Engineer: The target is large ribosomal subunit protein bL12 from Nautilia profundicola.

Target sequence: MACTFEQILETIENLTVKELNELVKLFEEKFDVSAQPTVVAGAAGGAAGGAGEEKTEFDVILKDAGAKKINVIKVVRQITGAGLKEAKEIVDGAPSTIKEAVSKEEAEEIKKQLEEAGATVEVK

Starting minibinder: SMMKKILKTMLETLLRHLKEFKEEGVVSKKKADDMRRDLEKEFKEAMKNDDYKEMISLLRIAVDFVQELEAIKAANN

Modelled complex:
Amino acid sequence: MACTFEQILETIENLTVKELNELVKLFEEKFDVSAQPTVVAGAAGGAAGGAGEEKTEFDVILKDAGAKKINVIKVVRQITGAGLKEAKEIVDGAPSTIKEAVSKEEAEEIKKQLEEAGATVEVK
Amino acid sequence: SMMKKILKTMLETLLRHLKEFKEEGVVSKKKADDMRRDLEKEFKEAMKNDDYKEMISLLRIAVDFVQELEAIKAANN
């Protein structure tokens, strides 16, 4: 009936991926970690302006992560310098802004990297 | 404590599943090793900071990654 601590750890070591997913869900609920993606609504507040007379600065928008979301997460992490959690939130919240006010050359480089990972990207 | 050990064991188990998929060729060695390295690095920092929410968030990322690989394997028969 009761499990020792060692028995608990041994049980965890033998769990399938499906069982581990269920366990993570329980921990998310207990610790108030959102099971749904963090919505990027708060980031919208930084979108003021940007309708300048000259178009020398570009924004890189992740429109869709595609089928290989994890590859996209890795690339977003590298581009933004963010941690895995933040990068996952950005990708899960697509359409989302990856970079703002960068040069055309930088924007195209970022777009290239994300598209190679399988994402759909827009430069504006 | 006990909670950190539980969460760490969950990560290690997920990384074992990832390694199995790498050995089966479901995911490239580079992609699997990069993800493992990134997860281990950030999990170690979360443990150092006693950031349980971060640990759980990293576990969610690991589960999602391995589940995607599992689906790819099933589609390949």

Analyst: All structures and binding outcomes here are computed predictions, not measurements.

Engineer: What does Met2Phe + Val63Ile do for the binder?

Analyst: Predicted binding is about the same. Phe2, in helix 1, adds target Ile8 and Leu9 to its Phe5 contact, and Ile63, in helix 3, adds target Leu20. Binder Lys5 and Ile6 lose Phe5, perhaps offsetting this. The start remains the parent.

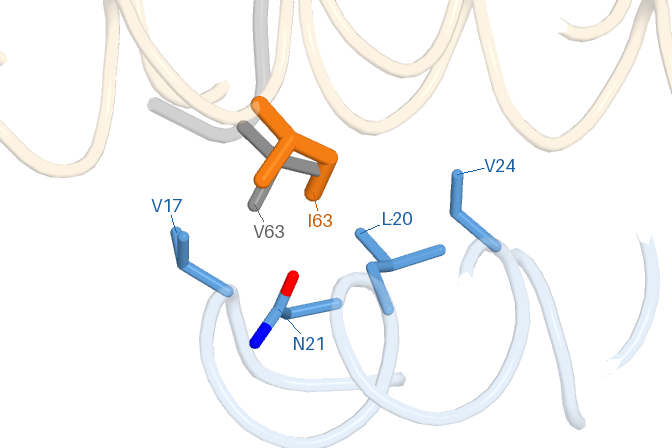
Val63Ile beside target Val17, Leu20, Asn21 and Val24, with the old side chain gray, the new orange and the target blue. Throughout, dashed lines are the polar contacts of just the one model drawn; the discussion ignores those that don't recur across predictions.

Engineer: And Lys5Glu + Val66Leu?

Analyst: The pair ties with the parent. Position 5 still lies against target Phe5, and position 66, in helix 3, against target Val17.

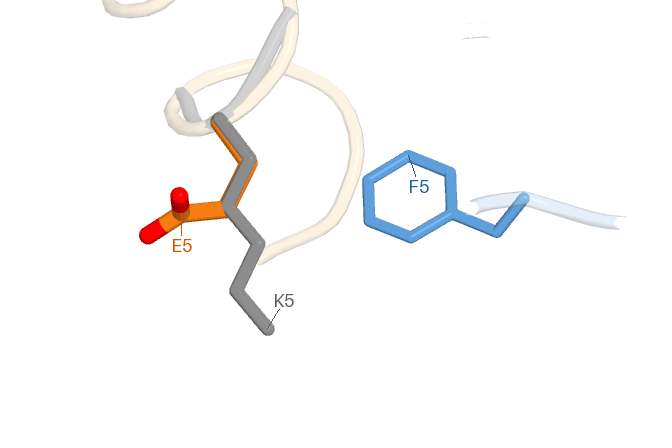
Lys5Glu near target Phe5, with the old binder overlaid on the new pose.

Engineer: What about Lys41Arg, in helix 2?

Analyst: There is no appreciable change in silico. Neither positive side chain steadily engages the target.

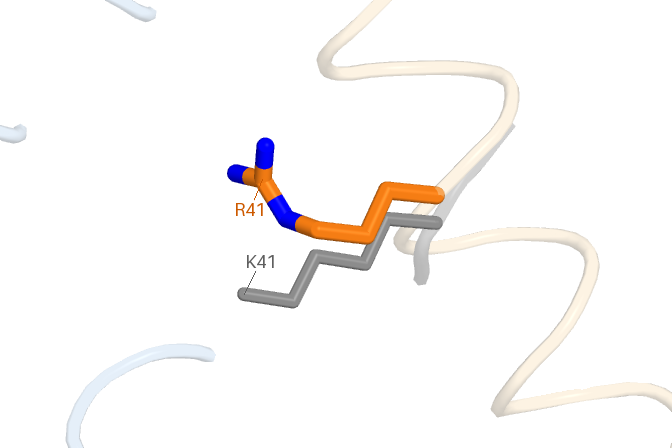
Lys41Arg, with no target residue close enough to draw.

Engineer: Asp34Ala, in the same helix?

Analyst: Predicted binding holds level, and the parent stays. Aspartate has no lasting target contact to lose, and alanine makes none.

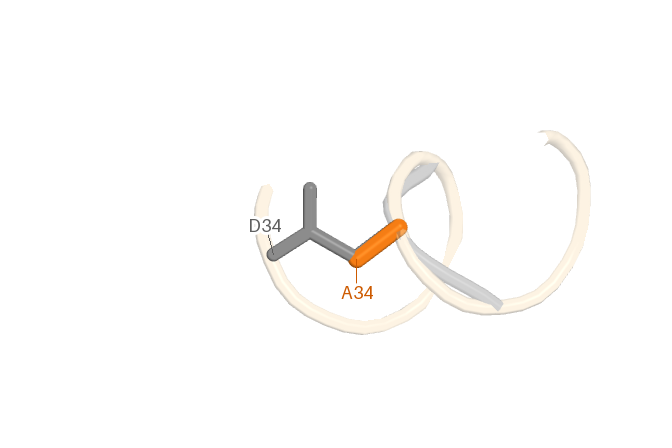
Asp34Ala, with the old binder overlaid on the new pose and no target residue nearby.

Engineer: How does Lys31Met fare, also in helix 2?

Analyst: It outperforms the parent in silico and replaces it. Lys31 has no steady partner, whereas Met31 rests against target Lys85 and Lys88. Methionine can plausibly lie along their hydrocarbon stems without charge repulsion. Binder Asp34 also gains a salt bridge to target Lys88, while binder Met35 and Leu39 reach target Ile70, Leu39 leaving target Leu84.

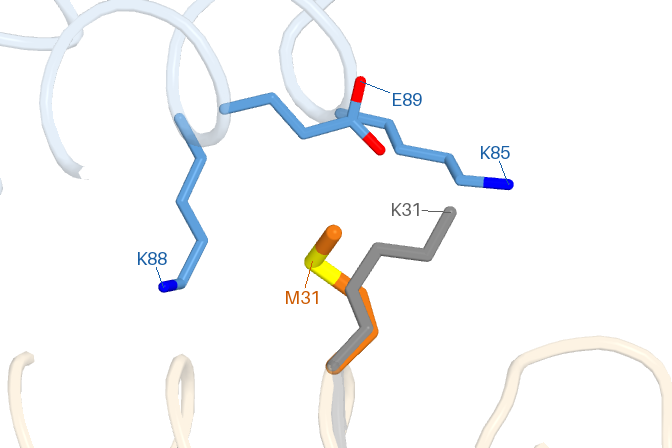
Lys31Met beside target Lys85, Lys88 and Glu89, with the old binder overlaid on the new pose.

Engineer: What comes of Met10Val + Lys53Met on that parent?

Analyst: Predicted binding is little changed, so neither is kept. Met10 touches target Ile12, Leu20, Leu23, Val24 and Phe27, while valine retains only Ile12. Position 53, in helix 3, keeps target Val33 but loses Phe31. Binder Leu59 and Val63 gain target Val24, which may compensate.

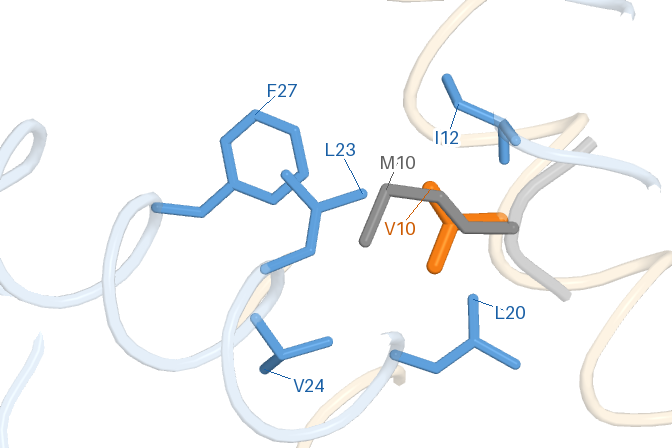
Met10Val among target Ile12, Leu20, Leu23, Val24 and Phe27.

Engineer: And Lys5Glu alone?

Analyst: It matches the parent in silico and is set aside. Either side chain touches target Phe5, suggesting that the sign of the charge matters little here.

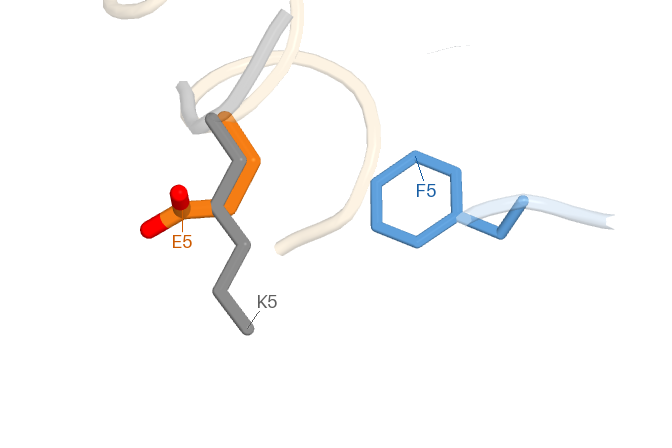
Lys5Glu beside target Phe5.

Engineer: What about Lys5Glu + Ile61Phe?

Analyst: Predicted binding is stronger, and both mutations enter the parent. Glu5 stays on target Phe5. In helix 3, Phe61 keeps isoleucine's contacts with target Ile70, Lys74 and Leu84 and adds Ile73. Since Lys5Glu alone is neutral, the gain points to the ring, which probably fills this largely hydrophobic patch better.

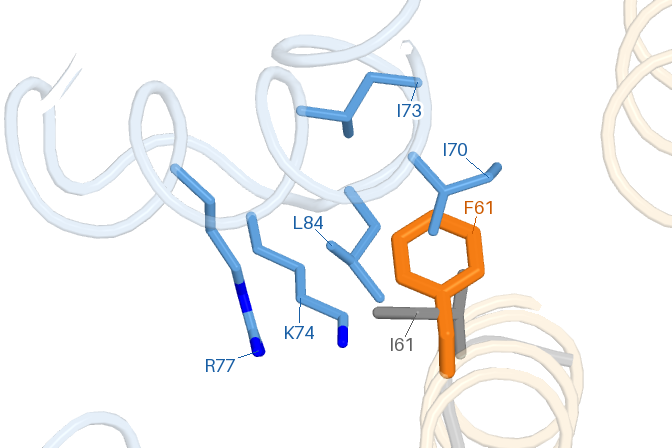
Ile61Phe among target Ile70, Ile73, Lys74, Arg77 and Leu84.

Engineer: How does the trial of Thr13Val + Leu14Val go, in helix 1?

Analyst: It underperforms in silico. Val13 lacks threonine's hydroxyl and loses the hydrogen bond to the backbone of target Ile12. The shorter Val14 only grazes target Leu20, against which leucine sits. Either loss could matter, and this trial cannot separate them.

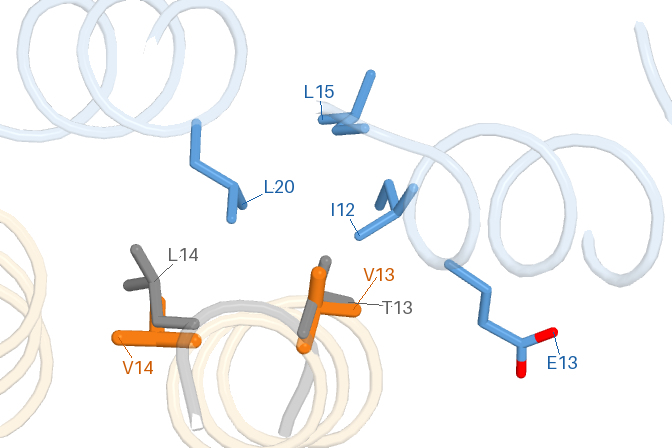
Thr13Val + Leu14Val near target Ile12, Glu13, Leu15 and Leu20.

Engineer: Phe61Gln + Glu68Ile, both in helix 3?

Analyst: Predicted binding is far weaker, and the binder shifts on the target. Polar Gln61 gives up the ring's packing, just brushing target Ile70 and Asn71. Glu68 forms a salt bridge with target Arg77 and a hydrogen bond to the backbone of target Leu84, whereas Ile68 has no steady contact. Both mutations may contribute.

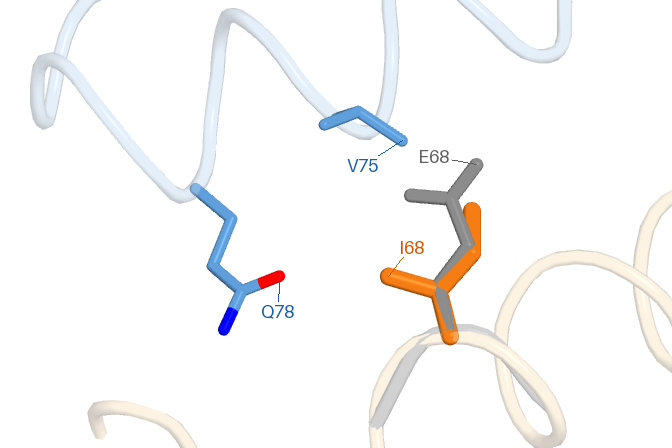
Glu68Ile near target Val75 and Gln78, with the old binder overlaid on the new pose.

Engineer: What does Glu68Gln do by itself?

Analyst: It weakens predicted binding. Glutamine keeps the hydrogen bond to the target's Leu84 backbone and adds others to its Lys85 backbone and Glu86, but the salt bridge to target Arg77 is gone. The negative charge seems worth more than the added bonds.

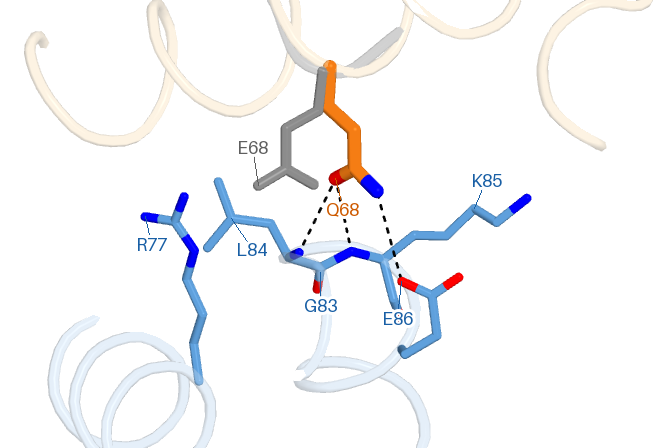
Glu68Gln beside target Arg77, Gly83, Leu84, Lys85 and Glu86.

Engineer: And Glu70Ile, further along that helix?

Analyst: The prediction is essentially unchanged, and the parent stands. Both side chains lean on target Val17, and the more hydrophobic one finds no extra partner.

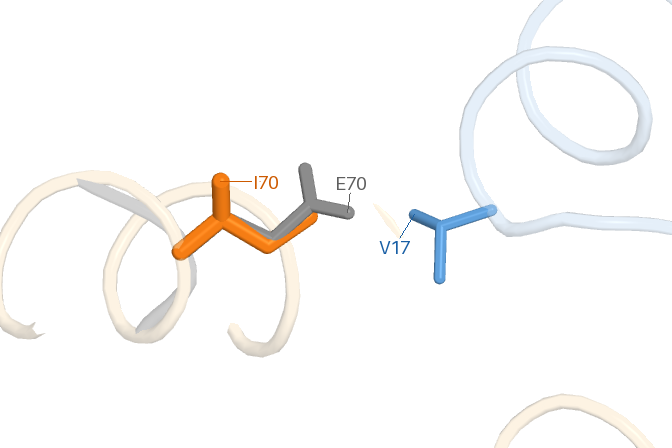
Glu70Ile beside target Val17.

Engineer: What happens with Phe61Tyr + Glu70Met?

Analyst: The pair underperforms by a wide margin in silico. Tyr61 keeps target Ile70, Lys74 and Leu84 but loses Ile73, while Met70 stays on target Val17. Binder position 70 tolerates isoleucine, so a poorly accommodated tyrosine hydroxyl is the likelier cause, though neither mutation is tested alone.

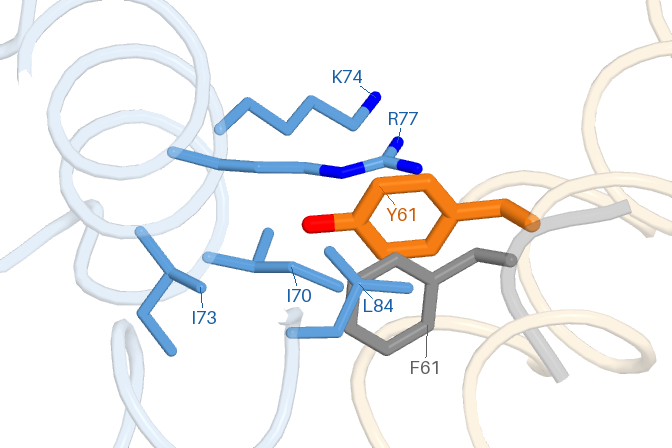
Phe61Tyr among target Ile70, Ile73, Lys74, Arg77 and Leu84.

Engineer: How about Thr9Asn, in helix 1?

Analyst: It comes out even with the parent and is not kept. Asparagine retains target Ile12 and Glu13 and adds packing and a backbone hydrogen bond at target Leu9. Binder Met3 meanwhile loses target Phe31, possibly cancelling any gain.

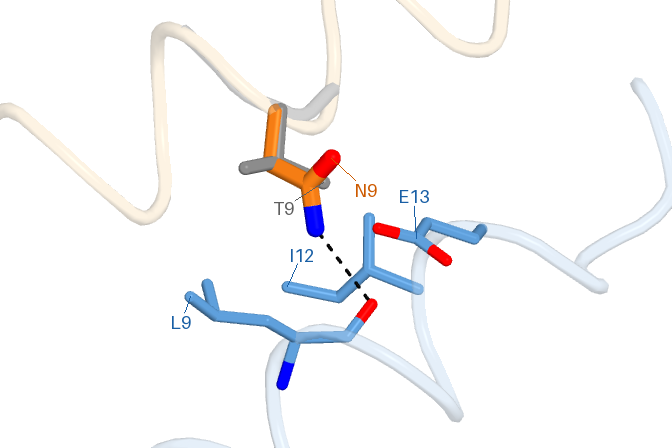
Thr9Asn beside target Leu9, Ile12 and Glu13.

Engineer: Leu11Phe + Lys41Arg?

Analyst: Predicted binding stays about the same. Position 11, in helix 1, has no steady target contact either way, and Arg41 merely skims target Lys69. Binder Thr13 loses its hydrogen bond to target Ile12 without evident cost.

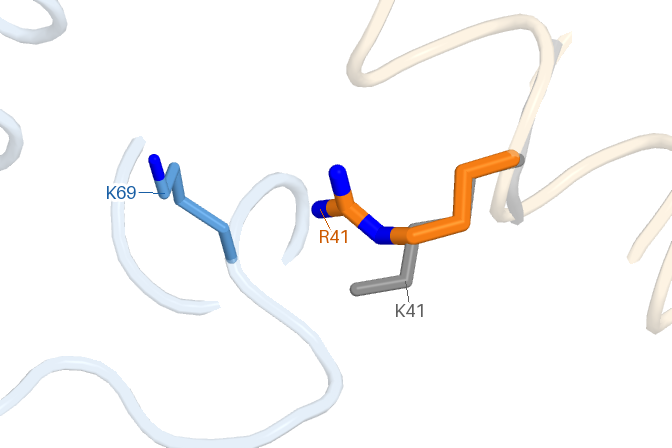
Lys41Arg near target Lys69.

Engineer: And Val66Phe?

Analyst: This mutation underperforms in silico. Both side chains touch target Val17, so the contacts do not explain the drop. Leucine is tolerated here in an earlier pair, which hints that a rigid ring is too bulky.

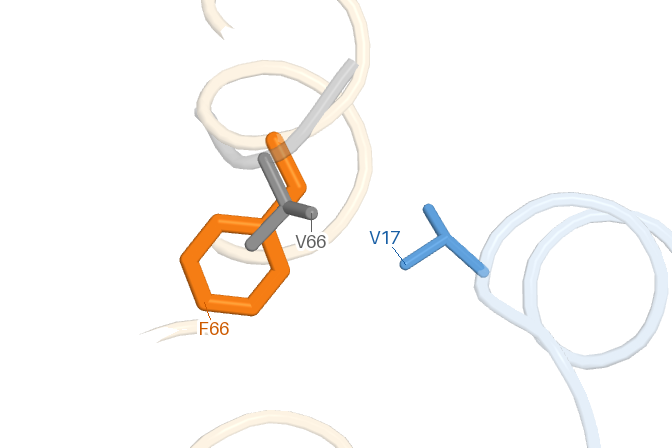
Val66Phe beside target Val17.

Engineer: Which design is best overall?

Analyst: The one carrying Lys5Glu + Lys31Met + Ile61Phe. Its predicted binding is far stronger than the start's, and its interface is modelled with confidence.

Final sequence: SMMKEILKTMLETLLRHLKEFKEEGVVSKKMADDMRRDLEKEFKEAMKNDDYKEMISLLRFAVDFVQELEAIKAANN

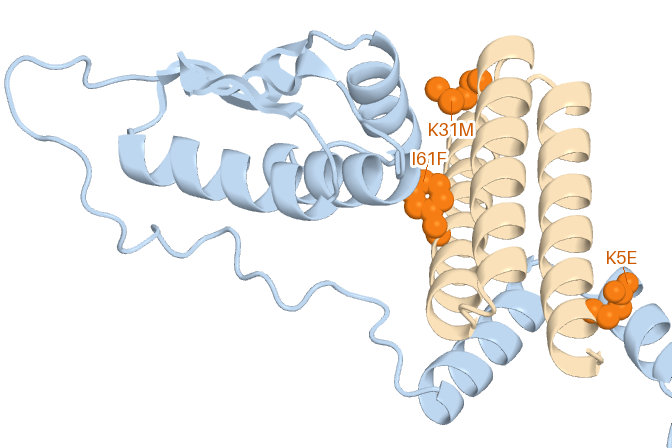
The final complex, with the target pale blue, the binder pale orange and side chains that differ from the start as orange spheres.

Engineer: What does this target want from a binder?

Analyst: The predictions favor covering two hydrophobic patches. On the first, binder Met3, Ile6, Met10, Leu14 and Ile56 meet a surface that includes target Phe5, Ile12, Leu20, Phe27 and Phe31. Alongside, binder Thr13, Arg16 and His17 hydrogen-bond to the target backbone, and binder Arg60 pairs with target Glu28.

The second patch, around target Ile70, Ile73 and Leu84, favors phenylalanine at binder position 61. Nearby, the predictions prefer methionine to lysine at position 31, against the target's lysines, and a negative glutamate at 68 for target Arg77. Binder positions 5, 9, 41 and 70 each accept a substitution with little effect.

The predictions argue against removing the charge at 68, placing phenylalanine at 66, or putting valine at both 13 and 14. Polar groups at 61 also look unfavorable, although that evidence comes only from paired mutations.